The surface we are looking at belongs to a ribosomal-protein-alanine N-acetyltransferase from Eubacteriales. It consists of several strands and their neighbouring loops, where hydrophobic side chains lie among charged ones. A helical minibinder of 76 residues covers it.

Here is the target: MDQNSTGPEYEIRRMRAEDLPSVSALEKTCFTEPWSDATLRSILESRLDTLWVLLSPCTGTDPDSAADGRIGDASDNAPAPQIIGYLNYREIAGEGELDRVCVLPEYRGQRLGEKLLVVMLEYAKDRGVGDITLEVRAGNEPAKGLYEKYGFRTEGVRKNYYTHPTEDALIMWKHE

And here is the starting binder: MISEEEKEKRREKLKKKLIKMVKKFLEKQDDEEDKKFLKKFLKRVKKFPGKRKFFDILHAFPDKFRFLVLQLFAAL

Predicted complex (target, then binder):
Amino acid sequence: MDQNSTGPEYEIRRMRAEDLPSVSALEKTCFTEPWSDATLRSILESRLDTLWVLLSPCTGTDPDSAADGRIGDASDNAPAPQIIGYLNYREIAGEGELDRVCVLPEYRGQRLGEKLLVVMLEYAKDRGVGDITLEVRAGNEPAKGLYEKYGFRTEGVRKNYYTHPTEDALIMWKHE
Amino acid sequence: MISEEEKEKRREKLKKKLIKMVKKFLEKQDDEEDKKFLKKFLKRVKKFPGKRKFFDILHAFPDKFRFLVLQLFAAL
């Protein structure tokens, strides 16, 4: 429940089946090795996985459609919130895993990935999950710093796990 | 609130299910490389102590077998 926000409002909600094309496009923008549509559909249908989407603020000002009688522009393609990020969380045996998180580059710098992470952490806490893991590129210092802020610590390395470019993955754990 | 004793019981239950599932997959495999991976995985699962996390075991799998294992857990 966000309160007293007077700036752009970014909504986070559970992902729905109709979001799949938007999340697929987001994958291709954010990752050099995007998940396939089949993978995303499988995850969305899995009872082990929970997904949230991050929506852009509503756009409410388009005087052109009212002024010139160009009705098709406003009625057919009225601006709707865009999916600009998402997070996939998985639970097995009382353990959690952050499998994927991204925010479109043009929306970065507003702590929106942090907002997604906090939603996930609160969800995990409410479910009694005390141990959560993730994998991150070894050179992704901003992401590593964010995870450390929330109590994750590096506990392992998977050599040359990522490609394009080749890079180690850090295995990080948060233990409550 | 889940006690540490109950968490360990849940891990042991899932370990037993995982062992049973891997053995069933081994019986159905025609591919010798897949059999080799599953035999290796079975050995690791049988040695799984209560101190290791299930995600640490899953992280050791090639993605092909991680996905298969996760699908079976989702079906249970």

Every structure and outcome here is a model's prediction of the interface, with no laboratory measurement behind it. We compare each mutant with the template, meaning the best design so far.

## Positions 11 and 66

We begin with histidine in place of both Arg11 and Arg66. The binder's Arg11 only grazes the target's Glu95, while Arg66 forms a salt bridge with the target's Glu97 and lies near its like-charged Arg158.

Predicted affinity is about the same, so we keep the template. His11 has no steady contact, and His66 just brushes Arg158. Losing an attraction and a repulsion together may roughly cancel out.

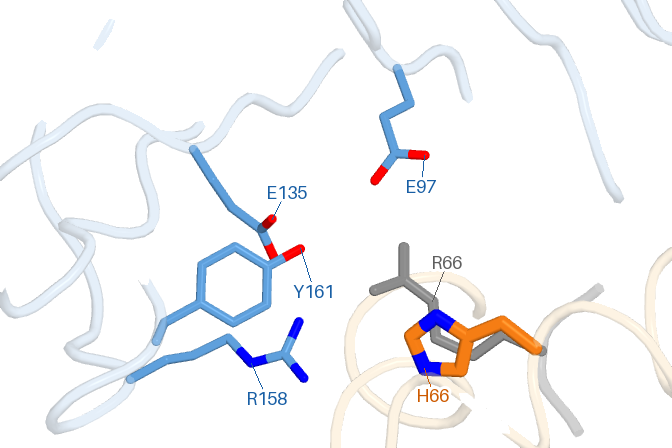
Histidine in place of Arg66 near Glu97, Glu135, Arg158 and Tyr161, with the old side chain gray, the new one orange and the target's residues blue. These views use one predicted model apiece and draw its polar contacts as dashes; the text counts only contacts that most of the models share.

## Positions 11 and 54

This mutant has glutamine in place of Arg11 and histidine in place of Phe54. Unlike the lightly engaged Arg11, Phe54 rests against the target's Ala93 and makes a backbone hydrogen bond to its Glu95.

It is a poorer predicted binder, and the model cannot place it with confidence. A more polar ring may suit Ala93 badly, though the two replacements cannot be separated.

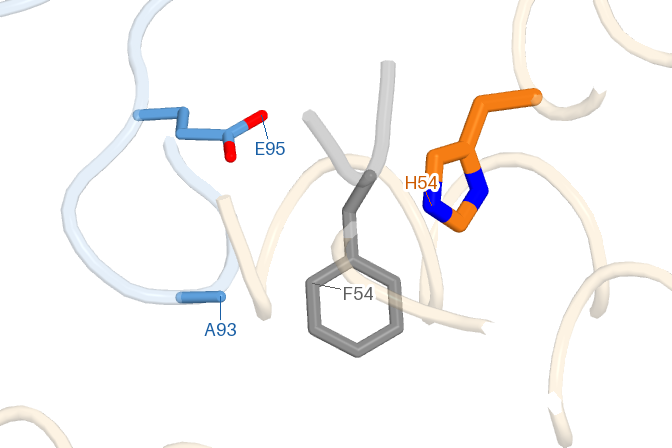
Histidine in place of Phe54, overlaid on the template's pose beside the target's Ala93 and Glu95.

## Position 54

Now we put glutamate in place of Phe54, the ring against the target's Ala93, and change nothing else.

Predicted affinity decreases, again without a reliable pose. Glutamate removes hydrophobic surface and brings negative charge near the target's Glu95. Taken with the histidine mutant, this suggests that the position needs a nonpolar side chain.

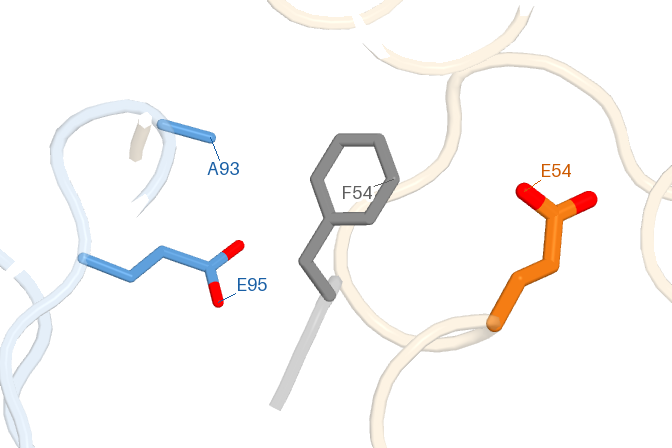
Glutamate in place of Phe54, overlaid on the template's pose with the target's Ala93 and Glu95.

## Positions 74 and 76

At the binder's C-terminus, we have tyrosine in place of Ala74 and phenylalanine in place of Leu76. Ala74 touches the target's Leu48 and hydrogen-bonds through its backbone to the target's Arg47, which Leu76 only skims.

Predicted affinity hardly moves, and the template stays. Tyr74 makes no lasting contact, while Phe76 settles against Arg47, so one contact may compensate for another.

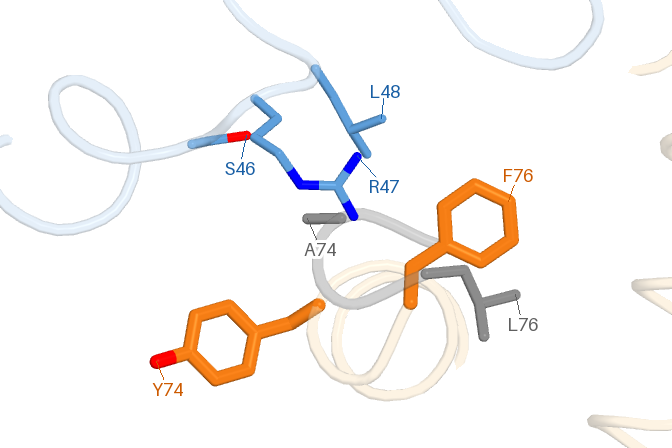
Tyrosine in place of Ala74 and phenylalanine in place of Leu76, by the target's Ser46, Arg47 and Leu48.

## Positions 56 and 75

Next come serine in place of Asp56 and glutamate in place of Ala75. Asp56 lies against the target's Trp173 and hydrogen-bonds to it, whereas Ala75 has no steady partner.

The mutant is a comparable predicted binder and is not carried forward. Ser56 scarcely reaches Trp173, Glu75 finds no partner, and the binder's Ala74 loses its bond to the target's Arg47. Neither lost hydrogen bond appears essential here.

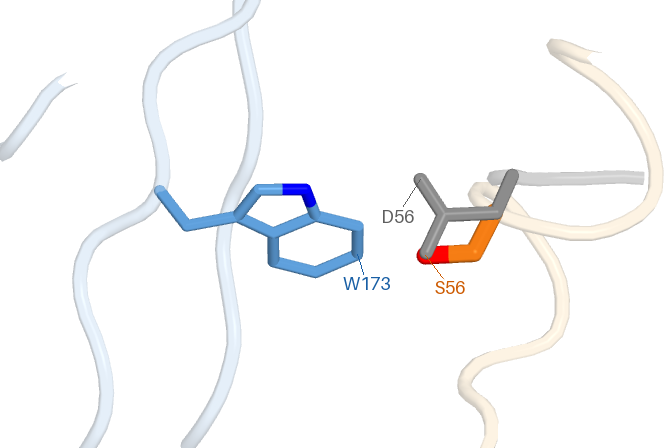
Serine in place of Asp56, next to the target's Trp173.

## Positions 2 and 70

Here we have leucine in place of Ile2 and valine in place of Leu70. Ile2 makes no regular contact with the target, while Leu70 leans on its Arg90 and Ile92.

This is a better predicted binder, and it becomes the template. Leu2 remains unengaged, and Val70 touches Arg90 but no longer Ile92. The shorter side chain might let the helix sit more comfortably, but the contacts do not explain the gain or assign it to either replacement.

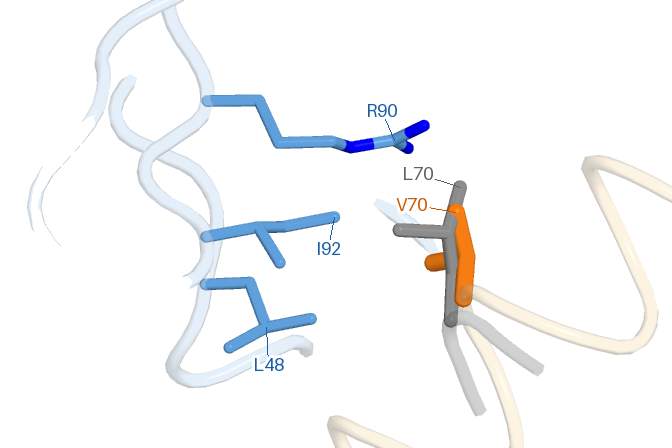
Valine in place of Leu70, among the target's Leu48, Arg90 and Ile92.

## Positions 10 and 61

Consider glutamate in place of Arg10 and leucine in place of Phe61. Arg10 has no stable target contact, and Phe61 makes a backbone hydrogen bond to the target's Arg158.

Predicted affinity increases, so both replacements join the template. Neither new residue holds onto the target, and the binder's Arg66 loses its salt bridge with the target's Glu97. The cause may lie within the binder, since these contacts offer no explanation.

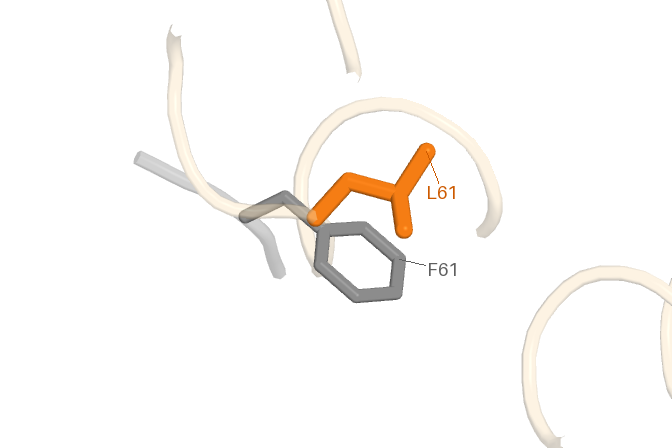
Leucine in place of Phe61, with no target residue close enough to be drawn.

## Positions 56 and 66

This mutant carries phenylalanine in place of Asp56 and tryptophan in place of Arg66. Asp56 is hydrogen-bonded to the target's Trp173, and Arg66 still sits near the target's Arg158.

Predicted affinity decreases sharply, and no dependable pose emerges. Smaller residues were tolerated at both positions, so added bulk is a plausible cause, though we cannot say at which.

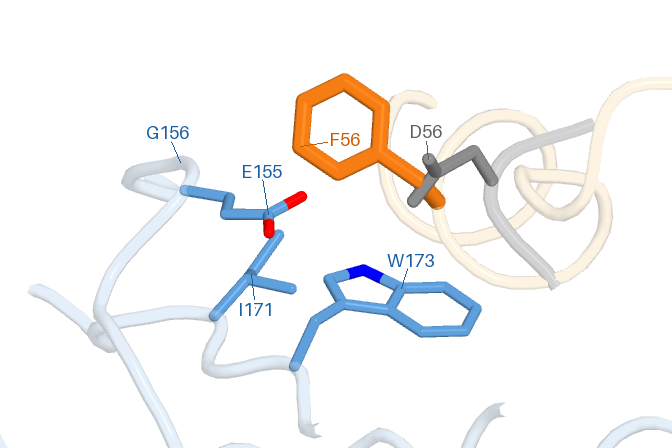
Phenylalanine in place of Asp56, near the target's Glu155, Gly156, Ile171 and Trp173.

## Positions 66 and 73

Now take tyrosine in place of Arg66, the neighbour of the target's Arg158, and glutamine in place of Phe73. In this template, Phe73 lies on the target's Ile92 and makes a backbone hydrogen bond to its Arg47.

The result is a far poorer predicted binder. Tyr66 merely grazes the target's Arg90, and Gln73 touches its Leu48 but gives up both earlier contacts. The binder's Ala74 also lets go of Arg47 and Leu48, and its Asp56 loses the bond to the target's Trp173. A polar side chain probably covers this hydrophobic patch badly, although the tyrosine may share the blame.

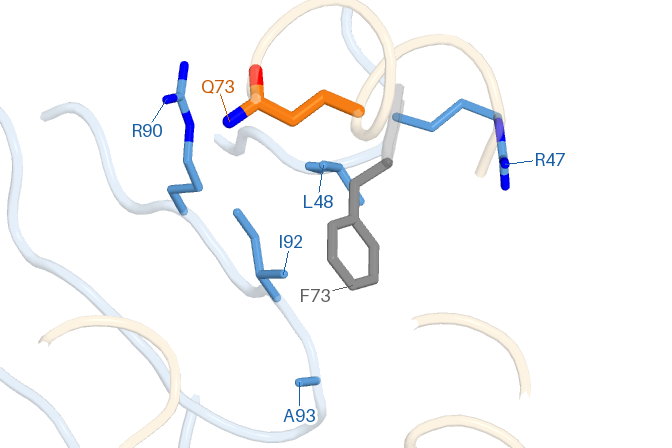
Glutamine in place of Phe73, with the target's Arg47, Leu48, Arg90, Ile92 and Ala93.

## Positions 53 and 76

We turn to proline in place of Lys53 and asparagine in place of Leu76. Lys53 lies along the target's Glu95, Asp131 and Trp173, forming a salt bridge with Asp131. Leu76 is only lightly in touch with the target's Arg47.

Predicted affinity decreases. Pro53 retains only Trp173, while Asn76 makes a backbone hydrogen bond to Arg47 and the binder's His59 gains a bond to the target's Glu135. Losing lysine's reach and charge beside acidic residues may outweigh those additions, but this pair does not isolate the effect.

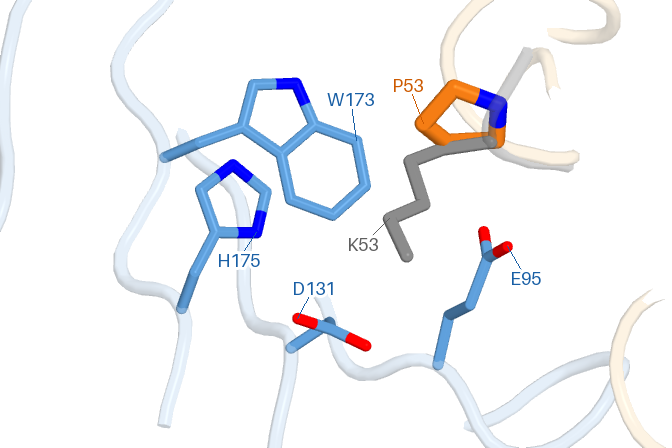
Proline in place of Lys53, near the target's Glu95, Asp131, Trp173 and His175.

## Returning to positions 74 and 76

This time we have glutamine in place of Ala74, which contacts the target's Arg47 and Leu48, and tryptophan in place of Leu76, which brushes Arg47.

The mutant is a poorer predicted binder, and its pose shifts. Gln74 hydrogen-bonds to the target's Ser42, while Trp76 reaches the target's Ile92 and bonds through its backbone to Arg47. The binder's first helix gains contacts, but its Phe73 loses the bond to Arg47. The new contacts seem to come at the cost of a better overall fit.

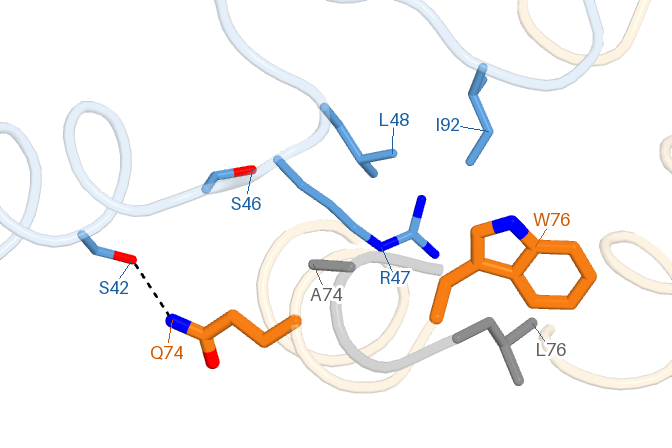
Glutamine in place of Ala74 and tryptophan in place of Leu76, with the target's Ser42, Arg47, Leu48 and Ile92.

## Position 53

Here the only replacement is arginine in place of Lys53, the salt-bridge partner of the target's Asp131.

Predicted affinity decreases. Arg53 keeps the salt bridge, still touches the target's Glu95 and Trp173, and adds a hydrogen bond to its His175, but no longer packs against Asp131. Positive charge alone is apparently insufficient, and the slimmer lysine may fit better than arginine's broad, flat tip.

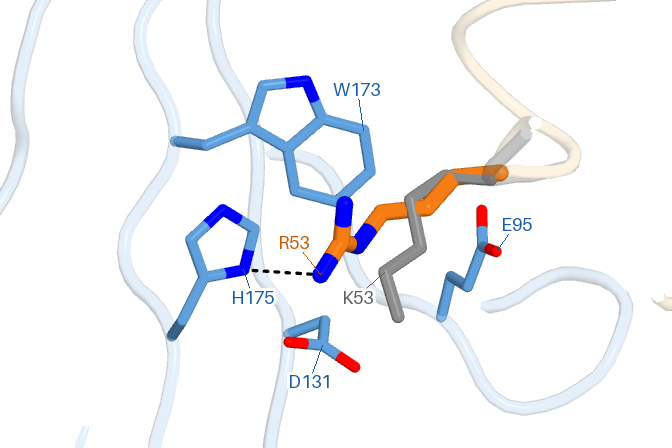
Arginine in place of Lys53, among the target's Glu95, Asp131, Trp173 and His175.

## Returning to positions 53 and 76

Arginine in place of Lys53 now comes with lysine in place of Leu76. The original residues, remember, bridge to the target's Asp131 and skim its Arg47, respectively.

This too is a poorer predicted binder. Arg53 moves its salt bridge to the target's Glu155 and contacts its Trp173 and His175. Lys76 lies against Arg47, and the binder's His59 gains a bond to the target's Glu135. Arginine by itself was already unfavorable, so it could account for the decrease.

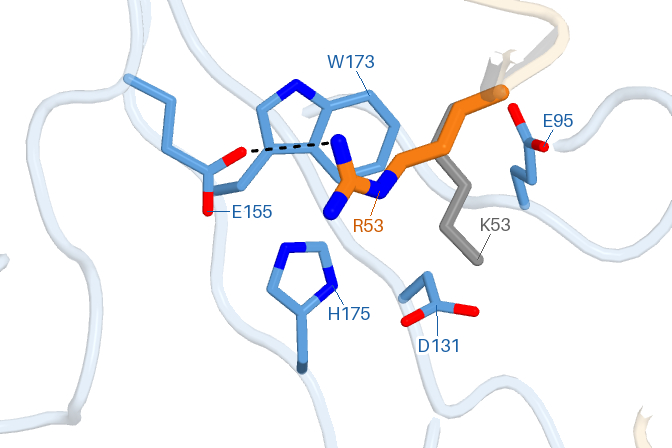
Arginine in place of Lys53, with the target's Glu95, Asp131, Glu155, Trp173 and His175.

## Position 58

Next is phenylalanine in place of Leu58, a residue in the binder's third helix that only just reaches the target's Ile92.

Predicted affinity decreases by a large margin. Phe58 makes no steady target contact, and losing so faint a touch hardly explains the result. Perhaps the larger ring disturbs the binder's own packing.

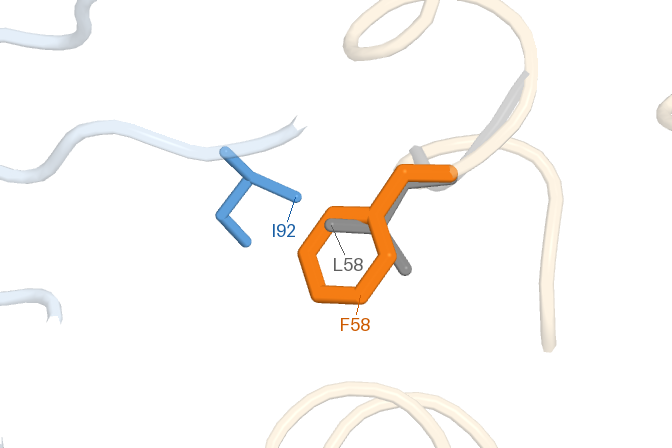
Phenylalanine in place of Leu58, near the target's Ile92.

## Another pair at positions 74 and 76

We now put leucine in place of Ala74 and methionine in place of Leu76. The alanine sits against the target's Arg47 and Leu48, with Leu76 at the fringe of Arg47.

This is a much poorer predicted binder, for which the model finds no convincing pose. Size alone is an unlikely reason, since tyrosine at 74 was tolerated in an earlier template, and the cause remains unclear.

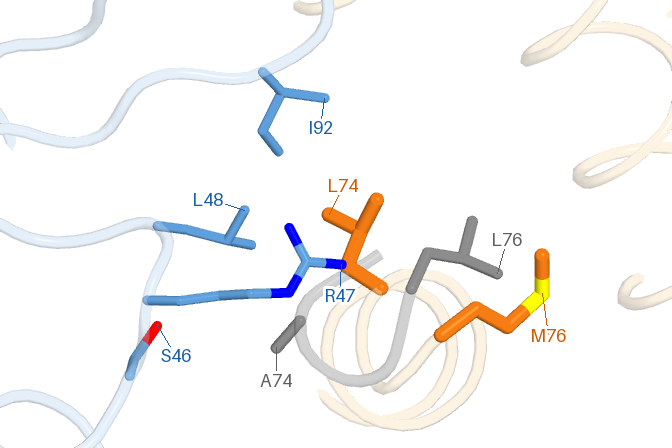
Leucine in place of Ala74 and methionine in place of Leu76, beside the target's Ser46, Arg47, Leu48 and Ile92.

## Position 73

This mutant has tryptophan in place of Phe73, which rests on the target's Ile92 and makes a backbone hydrogen bond to its Arg47.

Predicted affinity increases, and we have a new template. Trp73 keeps both contacts and extends over the target's Leu48 and Ala93. Elsewhere, the binder's Lys7 hydrogen-bonds to the backbone of the target's Arg127, while Arg11 and Lys53 come against the target's Ala93 and His175, respectively. The broader ring probably covers the hydrophobic patch more fully, consistent with the poor showing of the glutamine mutant.

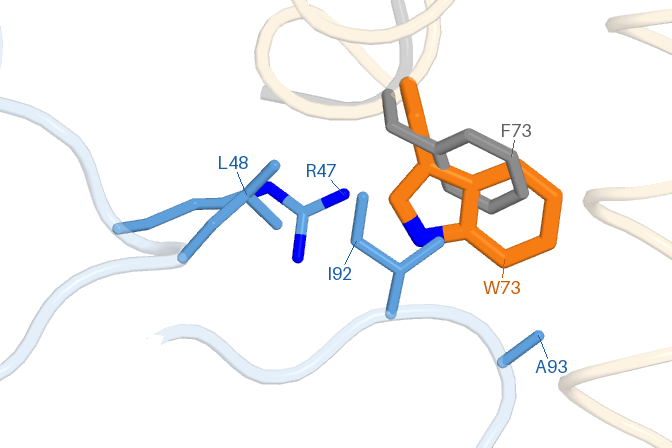
Tryptophan in place of Phe73, with the target's Arg47, Leu48, Ile92 and Ala93.

## Position 59

Here we put leucine in place of His59. The histidine hydrogen-bonds to the target's Glu97 and Glu135, and through its backbone to the target's Arg158.

The mutant is a far poorer predicted binder, with no trustworthy pose. Leucine's side chain cannot donate hydrogen bonds, so it likely leaves those glutamates facing a nonpolar surface.

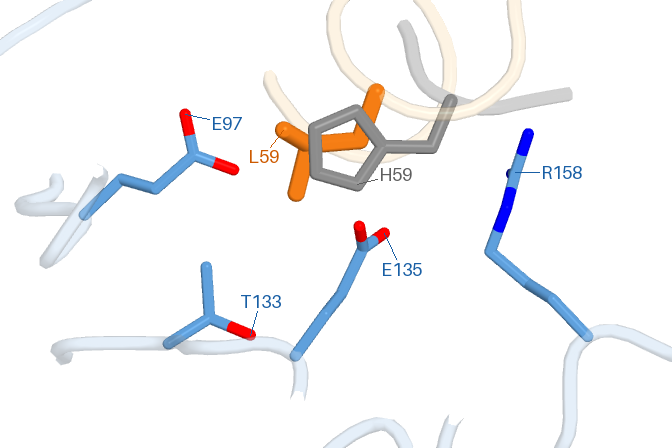
Leucine in place of His59, overlaid on the template's pose with the target's Glu97, Thr133, Glu135 and Arg158.

## What this surface asks of a binder

The best design is the template containing Trp73, which also carries Leu2, Glu10, Leu61 and Val70. It is a far better predicted binder than the starting design, with a confidently modelled interface.

Its sequence is: MLSEEEKEKEREKLKKKLIKMVKKFLEKQDDEEDKKFLKKFLKRVKKFPGKRKFFDILHALPDKFRFLVVQLWAAL

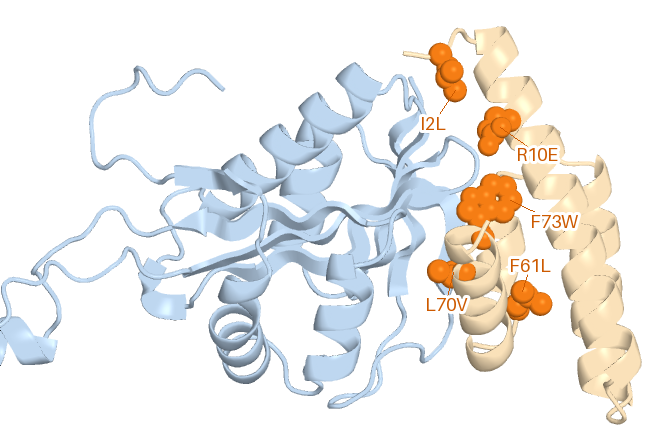
The whole final complex, with the target pale blue, the binder pale orange and the side chains that differ from the start as orange spheres.

The predictions favor aromatic cover for the target's hydrophobic patch: tryptophan at binder position 73 over Leu48, Ile92 and Ala93, and phenylalanine at 54 against Ile92 and Ala93. The binder's Phe55, never replaced, lies across the target's strands from Ile92 to Trp173, and both phenylalanines make backbone hydrogen bonds to the target's Glu95.

Around that core, the predictions favor specific polar partners, with lysine at binder position 53 facing the target's Asp131 and histidine at 59 facing its Glu97 and Glu135. Leucine at 58 and alanine at 74 are worth keeping, while the salt bridge from position 66 appears dispensable.

They argue against polar residues at 54 and probably 73, arginine at 53, phenylalanine at 58, leucine at 59, and bulky rings at 56 and 66 together. Extra contacts from the binder's C-terminal residue bring no predicted gain in any pairing tried.